# Tuning a minibinder against CcmK

The target is the carbon dioxide-concentrating mechanism protein CcmK.

Target sequence: MNGNALGLIETMGLVCLITSVDAMLKAASVELASPIIKLDGGVVSVMVRGDVSSVRAAVEAGAEAASKSGELRAAHVIPRPGQAIVQAYAGGSR

Starting binder: SKQELQAILDYVEKNKDYKLNKILRLIIKVFFADDYPERAKEILAIPDNEEGAEEFREKFLAFIREIQQ

Modelled complex:
Amino acid sequence: MNGNALGLIETMGLVCLITSVDAMLKAASVELASPIIKLDGGVVSVMVRGDVSSVRAAVEAGAEAASKSGELRAAHVIPRPGQAIVQAYAGGSR
Amino acid sequence: SKQELQAILDYVEKNKDYKLNKILRLIIKVFFADDYPERAKEILAIPDNEEGAEEFREKFLAFIREIQQ
Repeated sequence: MNGNALGLIETMGLVCLITSVDAMLKAASVELASPIIKLDGGVVSVMVRGDVSSVRAAVEAGAEAASKSGELRAAHVIPRPGQAIVQAYAGGSR
Repeated sequence: SKQELQAILDYVEKNKDYKLNKILRLIIKVFFADDYPERAKEILAIPDNEEGAEEFREKFLAFIREIQQ
């Protein structure tokens, strides 16, 4: 369903990120909302979008999966993101 | 890195859930499209739907094995 909440997962490495994203997509009705963003030191991140309850469920599942498979660096839910945050992440400008 | 490529192969081969294809498409777009533009274009042209899911998965795996060499 079409919510505006965003979930963010950051992990060390792609395998951990893939595992987290798999869990997120299985746990709730969310969709990928950004490209994979490369950060310093091998950290990668991605965002999902959906309604607030779906994003909370997804991020919780994704964070648990990431913690079990590797190094989770961050997990956040942004229930009502401002337009600037949405544009920056959806564009993948970095 | 070759270790990261092997870990990706191992994970994708173990998990046959086609929902993974969505993140795998992003991996190709972000990490490989600049270095392998024709292969990326070919693989990403496969429809992101139930009919194309196995073909995408197989081509993704073949591509990662190829560049791992």

Every structure and binding outcome here is a computed prediction rather than a measurement.

## 1. Y11F and F31H

The first variant removes the hydroxyl from the binder's Y11, in helix 1, and swaps F31, in helix 2, for the more polar histidine. The starting design, our baseline, has no reliable placement on CcmK, so the old contacts are unknown.

In this model, the pair appears to leave the binder worse at binding. Its placement is also uncertain, leaving no contacts to explain why. Both mutations are dropped.

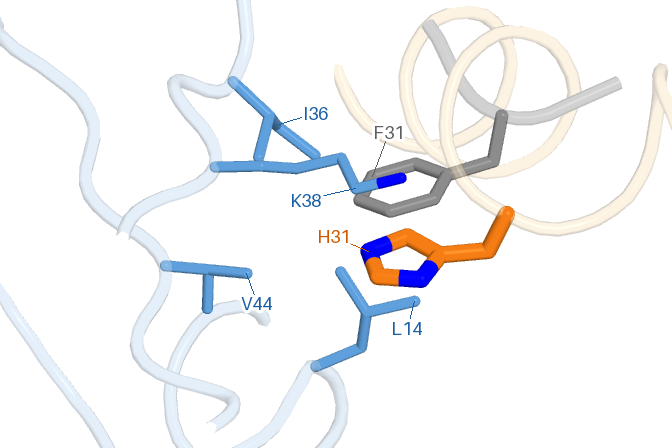
F31H beside target L14, I36, K38 and V44, with the old side chain gray, the new one orange and the target's residues blue. The close-ups each come from a single predicted structure, whose polar contacts are dashed; some don't hold up in repeat predictions, and the text doesn't count them.

## 2. E4S and I23H

E4 in helix 1 shrinks to serine, and the hydrophobic I23 in helix 2 becomes histidine. Neither has known partners.

This variant is predicted to underperform the baseline and is set aside. It still fails to dock convincingly, and the two effects cannot be separated.

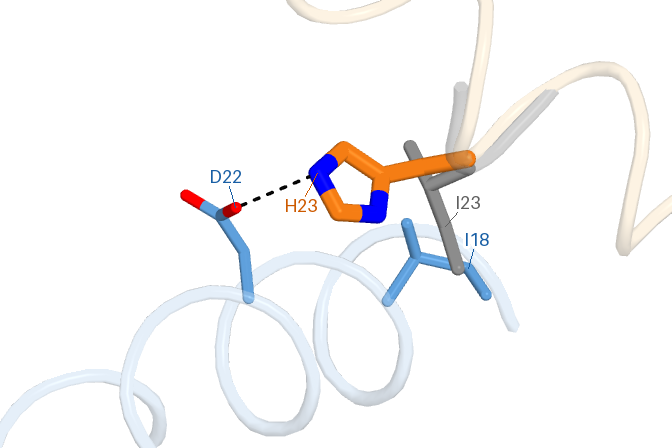
I23H near target I18 and D22, with the old binder overlaid on the new pose.

## 3. L20H

L20 in helix 2, its contacts also unknown, trades a greasy side chain for a polar ring.

The result is expected to bind more weakly than the baseline, so leucine stays. The position may prefer a hydrophobic residue, though there is no trustworthy complex to confirm it.

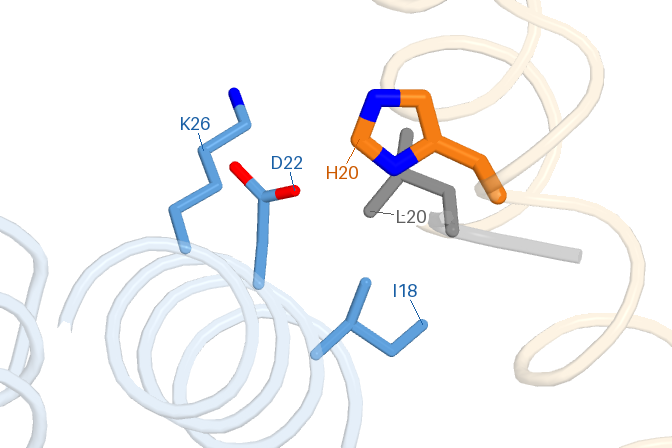
L20H with target I18, D22 and K26.

## 4. K22I and V30M

Two helix 2 residues without established partners change: K22 loses its positive charge, and V30 becomes the longer, more flexible methionine.

The prediction is essentially unaltered binding. The binding geometry remains unresolved, and the starting design remains the baseline.

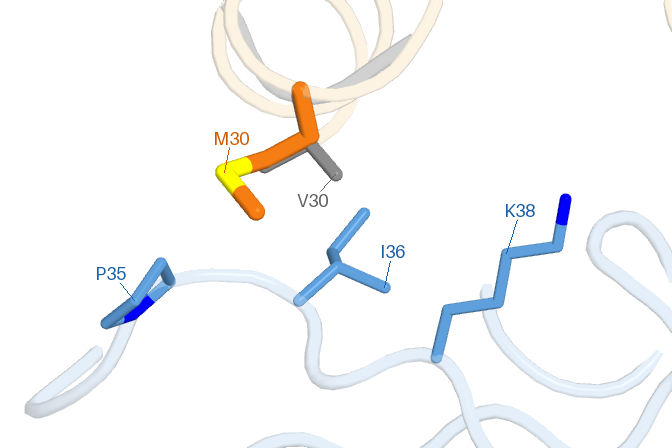
V30M with target P35, I36 and K38.

## 5. L20R

The binder's L20, still without defined contacts, now becomes a long, positively charged arginine.

With L20R, modelled binding appears diminished, and docking is again uncertain. Two polar replacements have now lost to leucine, suggesting that its hydrophobicity or shape is useful. Leucine is kept.

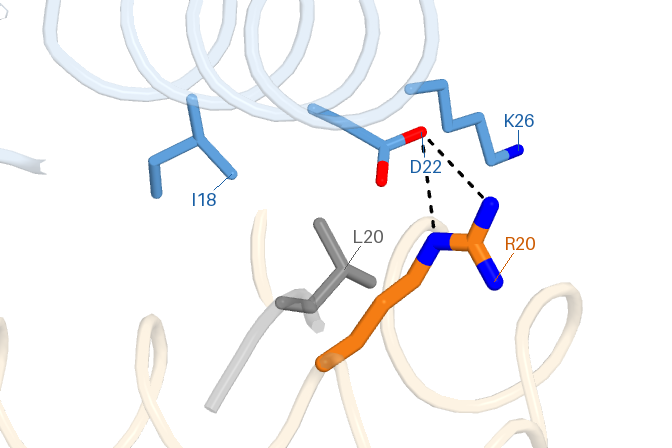
L20R with target I18, D22 and K26.

## 6. I27V

I27 in helix 2, whose partners are likewise unknown, loses one carbon while staying branched and hydrophobic.

In the model, I27V appears to make the binder better at binding. It now docks with confidence, with V27 resting against target L14 and I18. The smaller side chain may let helix 2 settle onto this hydrophobic surface. This variant becomes the baseline.

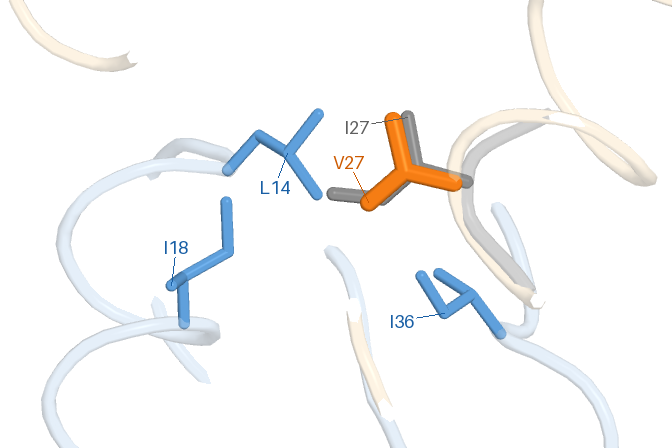
I27V with target L14, I18 and I36.

## 7. I23F and L26Y

Two helix 2 residues turn aromatic. In the baseline, I23 touches target I18, V21 and I36, while L26 lies against the target's loop residues L32, P35 and I36.

The double mutant is predicted to outbind the baseline. F23 keeps the old partners and adds target L14, L17 and L32, while Y26 adds target S34. Elsewhere, the binder's K22 meets target L32, and helix 1 contacts rearrange, with Y11 moving its hydrogen bond from target D22 to T19.

The larger rings plausibly fill out the hydrophobic surface between the target's helix and loop, although neither can be credited alone. Both carry forward.

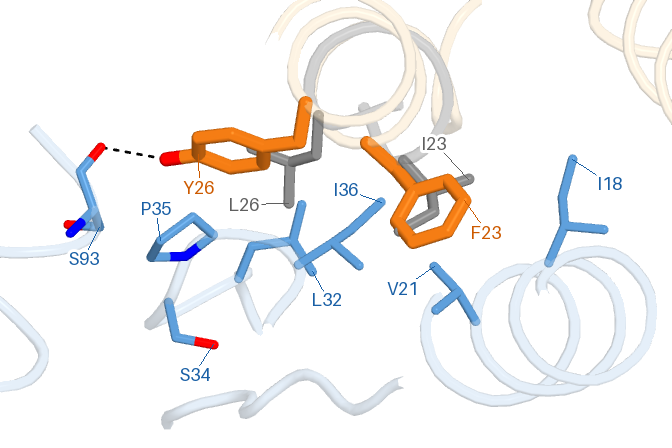
I23F and L26Y with target residues including I18, V21, L32, S34, P35 and I36.

## 8. E4Q and L20P

E4, which touches target V15, becomes neutral glutamine. L20, which lies against target D22, becomes proline.

This variant is expected to bind far more weakly than the baseline. Q4 still reaches target V15, but P20 makes no lasting contact. The binder's Y11 loses its hold on target T19, while its N15 gains a hydrogen bond to target D22. Proline restricts the backbone and may distort helix 2, though E4Q could contribute too. Neither is kept.

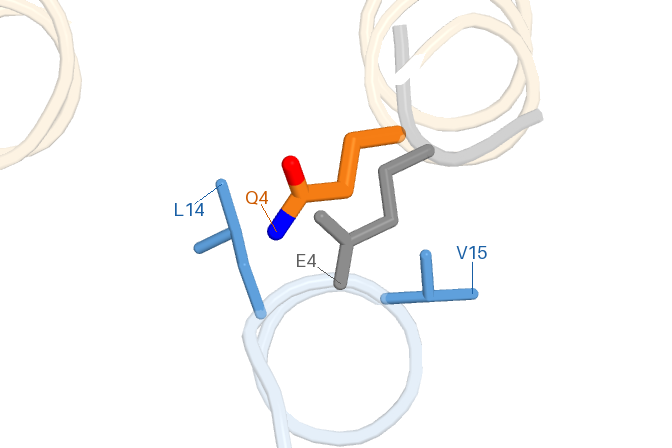
E4Q with target L14 and V15.

## 9. L5A

L5 in helix 1 has no consistent contact with CcmK. Alanine cuts its side chain down to a methyl group.

The model reports severely impaired binding, so L5 stays. A5 makes no stable contact either. The binder's I8 gains target I18 and its F23 loses target L14, modest shifts that hardly explain the drop. Leucine may instead support the binder's own fold.

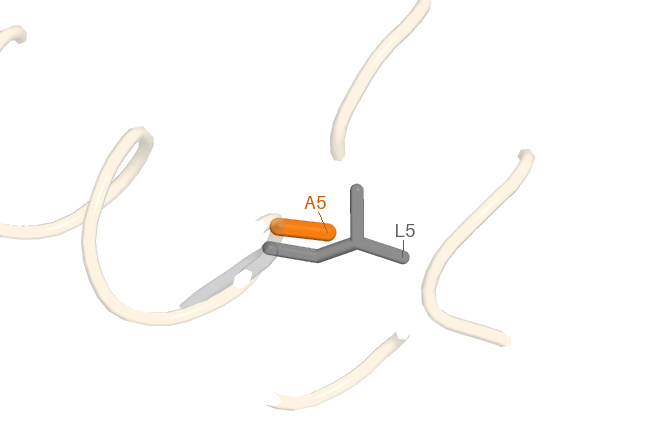
L5A, with no target residue close enough to draw.

## 10. E4L and L24I

E4, next to target V15, becomes hydrophobic leucine. L24 in helix 2, which only grazes target I18, becomes its isomer isoleucine.

With both present, predicted binding appears greatly diminished, and the binder no longer docks reliably. Isoleucine branches closer to the backbone and could disturb helix packing, or the lost glutamate could matter. The pair is discarded.

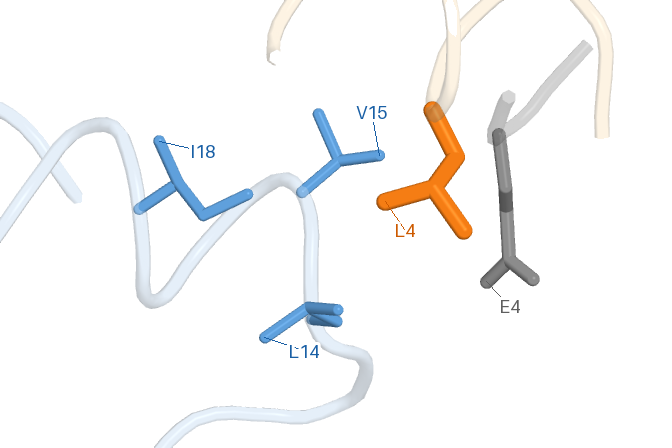
E4L with target L14, V15 and I18.

## 11. E4Y and F31M

E4, touching target V15, now becomes tyrosine. F31, whose ring sits against target L14, I36, K38 and V44, becomes methionine.

In this model, the mutations appear to leave the binder worse at binding. Y4 only brushes target V15, and M31 loses target V44. New hydrogen bonds from helix 1 to target D22 and K26 apparently do not compensate. A flexible chain may fill the site less well than a flat ring, but E4Y clouds that reading. The baseline stands.

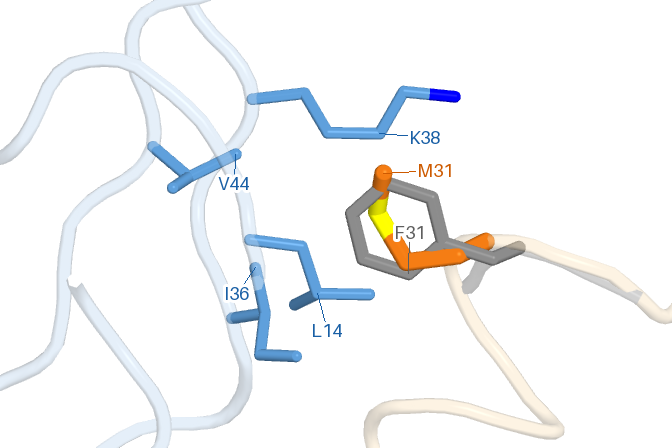
F31M with target L14, I36, K38 and V44.

## 12. I64M

I64, in helix 4, has no persistent partner on the target. Methionine keeps it hydrophobic but removes the branch.

The variant is predicted to underperform the baseline and is dropped. M64 also stays off the target, while the binder's Y11 switches its hydrogen bond from target T19 to D22 and its N15 gains one to target K26. These contacts do not explain the loss, which might come from altered packing inside the binder.

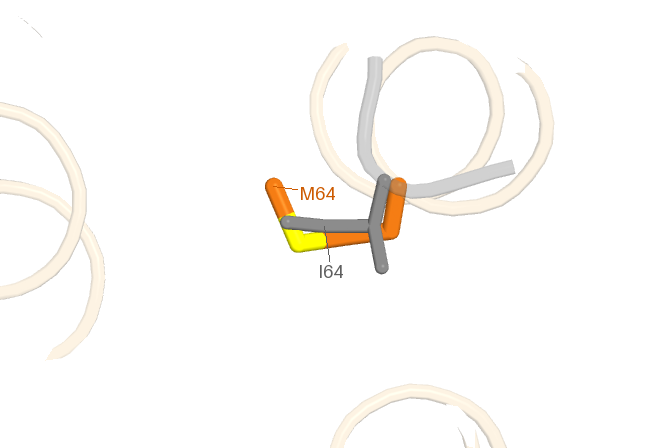
I64M, with no target residue near enough to show.

## 13. Y11E and F31H

Y11 lies against target I18, T19 and D22, hydrogen bonding to T19, and becomes glutamate. F31, which touches target L14, I36, K38 and V44, becomes histidine.

This binder is computed to bind far more weakly than the baseline, and it loses its well-defined placement. Glutamate may be repelled by target D22, while histidine brings polarity to a largely hydrophobic patch. Either could be responsible, and neither is kept.

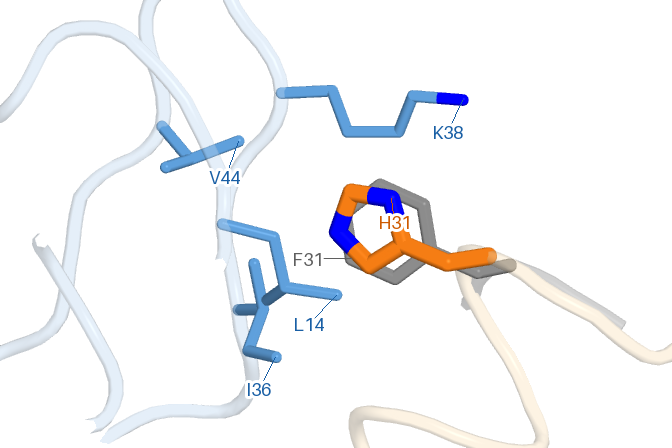
F31H with target L14, I36, K38 and V44.

## 14. Y26V and F31Q

Y26, which covers target L32, S34, P35 and I36, shrinks to valine. F31, against target L14, I36, K38 and V44, becomes polar glutamine.

The prediction is sharply impaired binding, with no dependable docking. Removing two rings at once probably strips away much of the packing surface of helix 2. The baseline is unchanged.

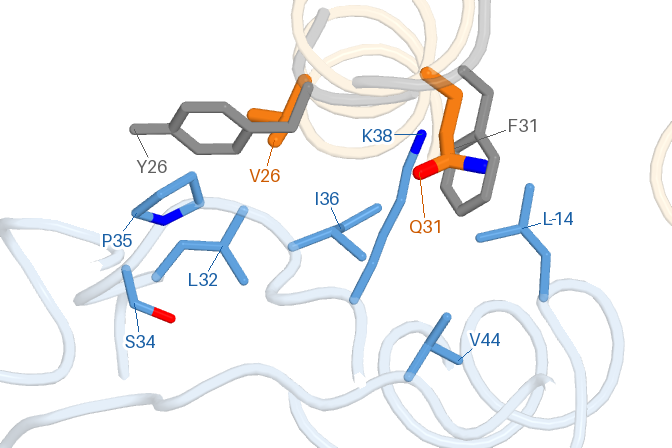
Y26V and F31Q with target L14, L32, S34, P35, I36, K38 and V44.

## 15. V30E

V30 in helix 2 touches target I36 and K38. Glutamate places a negative charge near that lysine.

With V30E, modelled binding appears diminished. E30 makes a backbone hydrogen bond with target K38, but valine's packing is gone. The binder's F23 also loses target L14, and its F31 loses target V44. Nonpolar contact seems more valuable here than a potential charge pair, consistent with methionine being tolerated alongside K22I earlier. Valine stays.

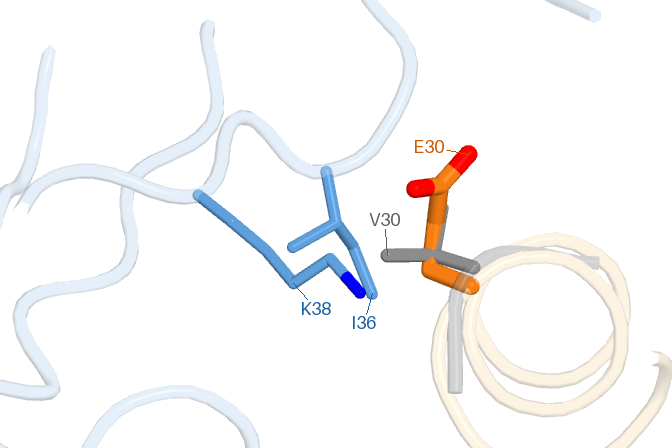
V30E with target I36 and K38.

## 16. D17N and F32Y

D17, in a binder loop, becomes neutral asparagine, and F32 in helix 2 gains a hydroxyl. Neither old residue consistently touches CcmK.

This variant is predicted to outbind the baseline by a wide margin. N17 hydrogen bonds to target D22 and rests against target K26, while Y32 makes no lasting contact. The binder's Y11 shifts its hydrogen bond from target T19 to D22, and its F23 trades target L14 for V46. In helix 1, I8 gains target I18 as E4 releases target V15.

Asparagine may relieve repulsion from target D22 while supplying a hydrogen bond donor. That makes D17N the likelier cause, but an indirect effect of F32Y cannot be excluded. Both join the baseline.

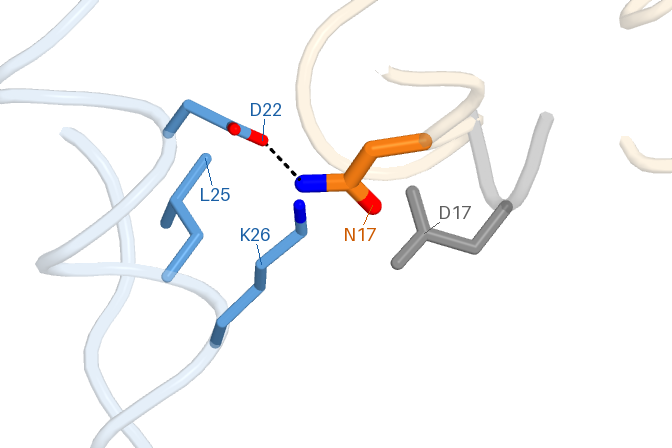
D17N near target D22, L25 and K26, with the old binder overlaid on the new pose.

## 17. I64M

I64M returns on the updated baseline, where I64 in helix 4 still has no regular target contact.

The variant is expected to bind more weakly than the baseline. M64 stays off the interface, although the binder's E4 gains a hydrogen bond to the backbone of target L14 and its I8 touches the same residue. Again the contacts offer no explanation, and isoleucine may simply suit the fold better. It is retained.

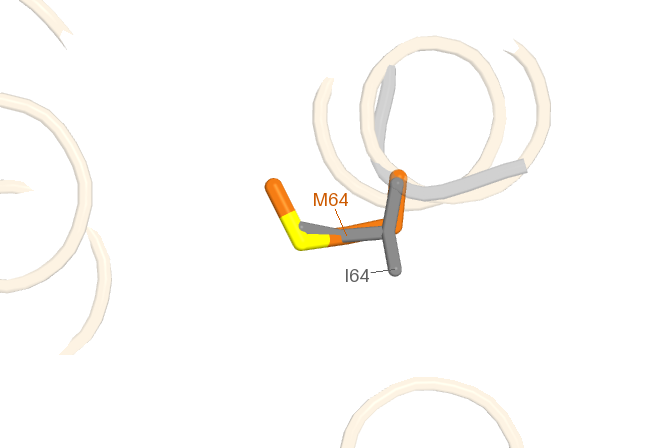
I64M, with no target residue within drawing range.

## What CcmK wants from a binder

The best design is variant 16, carrying D17N, I23F, L26Y, I27V and F32Y. It has a confidently modelled interface and is predicted to bind far better than the start.

Its sequence: SKQELQAILDYVEKNKNYKLNKFLRYVIKVFYADDYPERAKEILAIPDNEEGAEEFREKFLAFIREIQQ

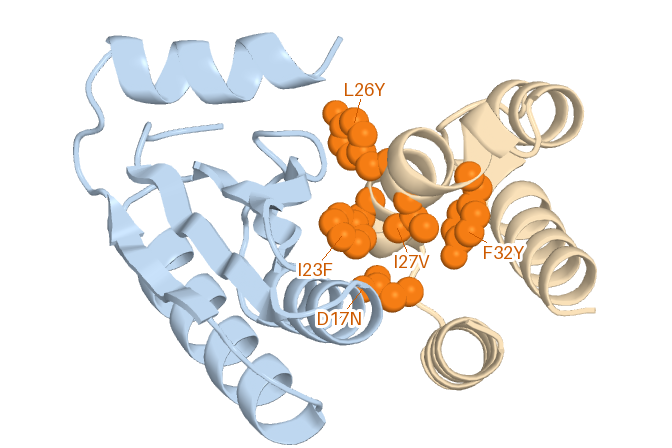
The whole final complex, with the target pale blue, the binder pale orange and side chains that differ from the start as orange spheres.

The predictions favor a hydrophobic face on the binder's helix 2 that mixes large rings with small branched residues. F23 sits among target L17, I18, V21, L32, I36 and V46. Y26 covers the target loop around P35, and F31 meets target L14, I36 and K38. Between the rings, valine is preferred to isoleucine at binder position 27 and to glutamate at 30. The evidence for each ring comes from paired mutations, whereas both valine comparisons were made alone.

Around target D22, the predictions favor neutral hydrogen bond donors, supplied by the binder's Y11 and N17. The binder's L20 lies against target V21 and D22, and variants with histidine, arginine or proline there all fare worse.

The models argue against acidic residues facing target D22, polar substitutions on the hydrophobic face, and judging a design by added hydrogen bonds alone. They also favor keeping the binder's L5 and I64, which make no lasting contact with CcmK but may hold the binding surface in shape.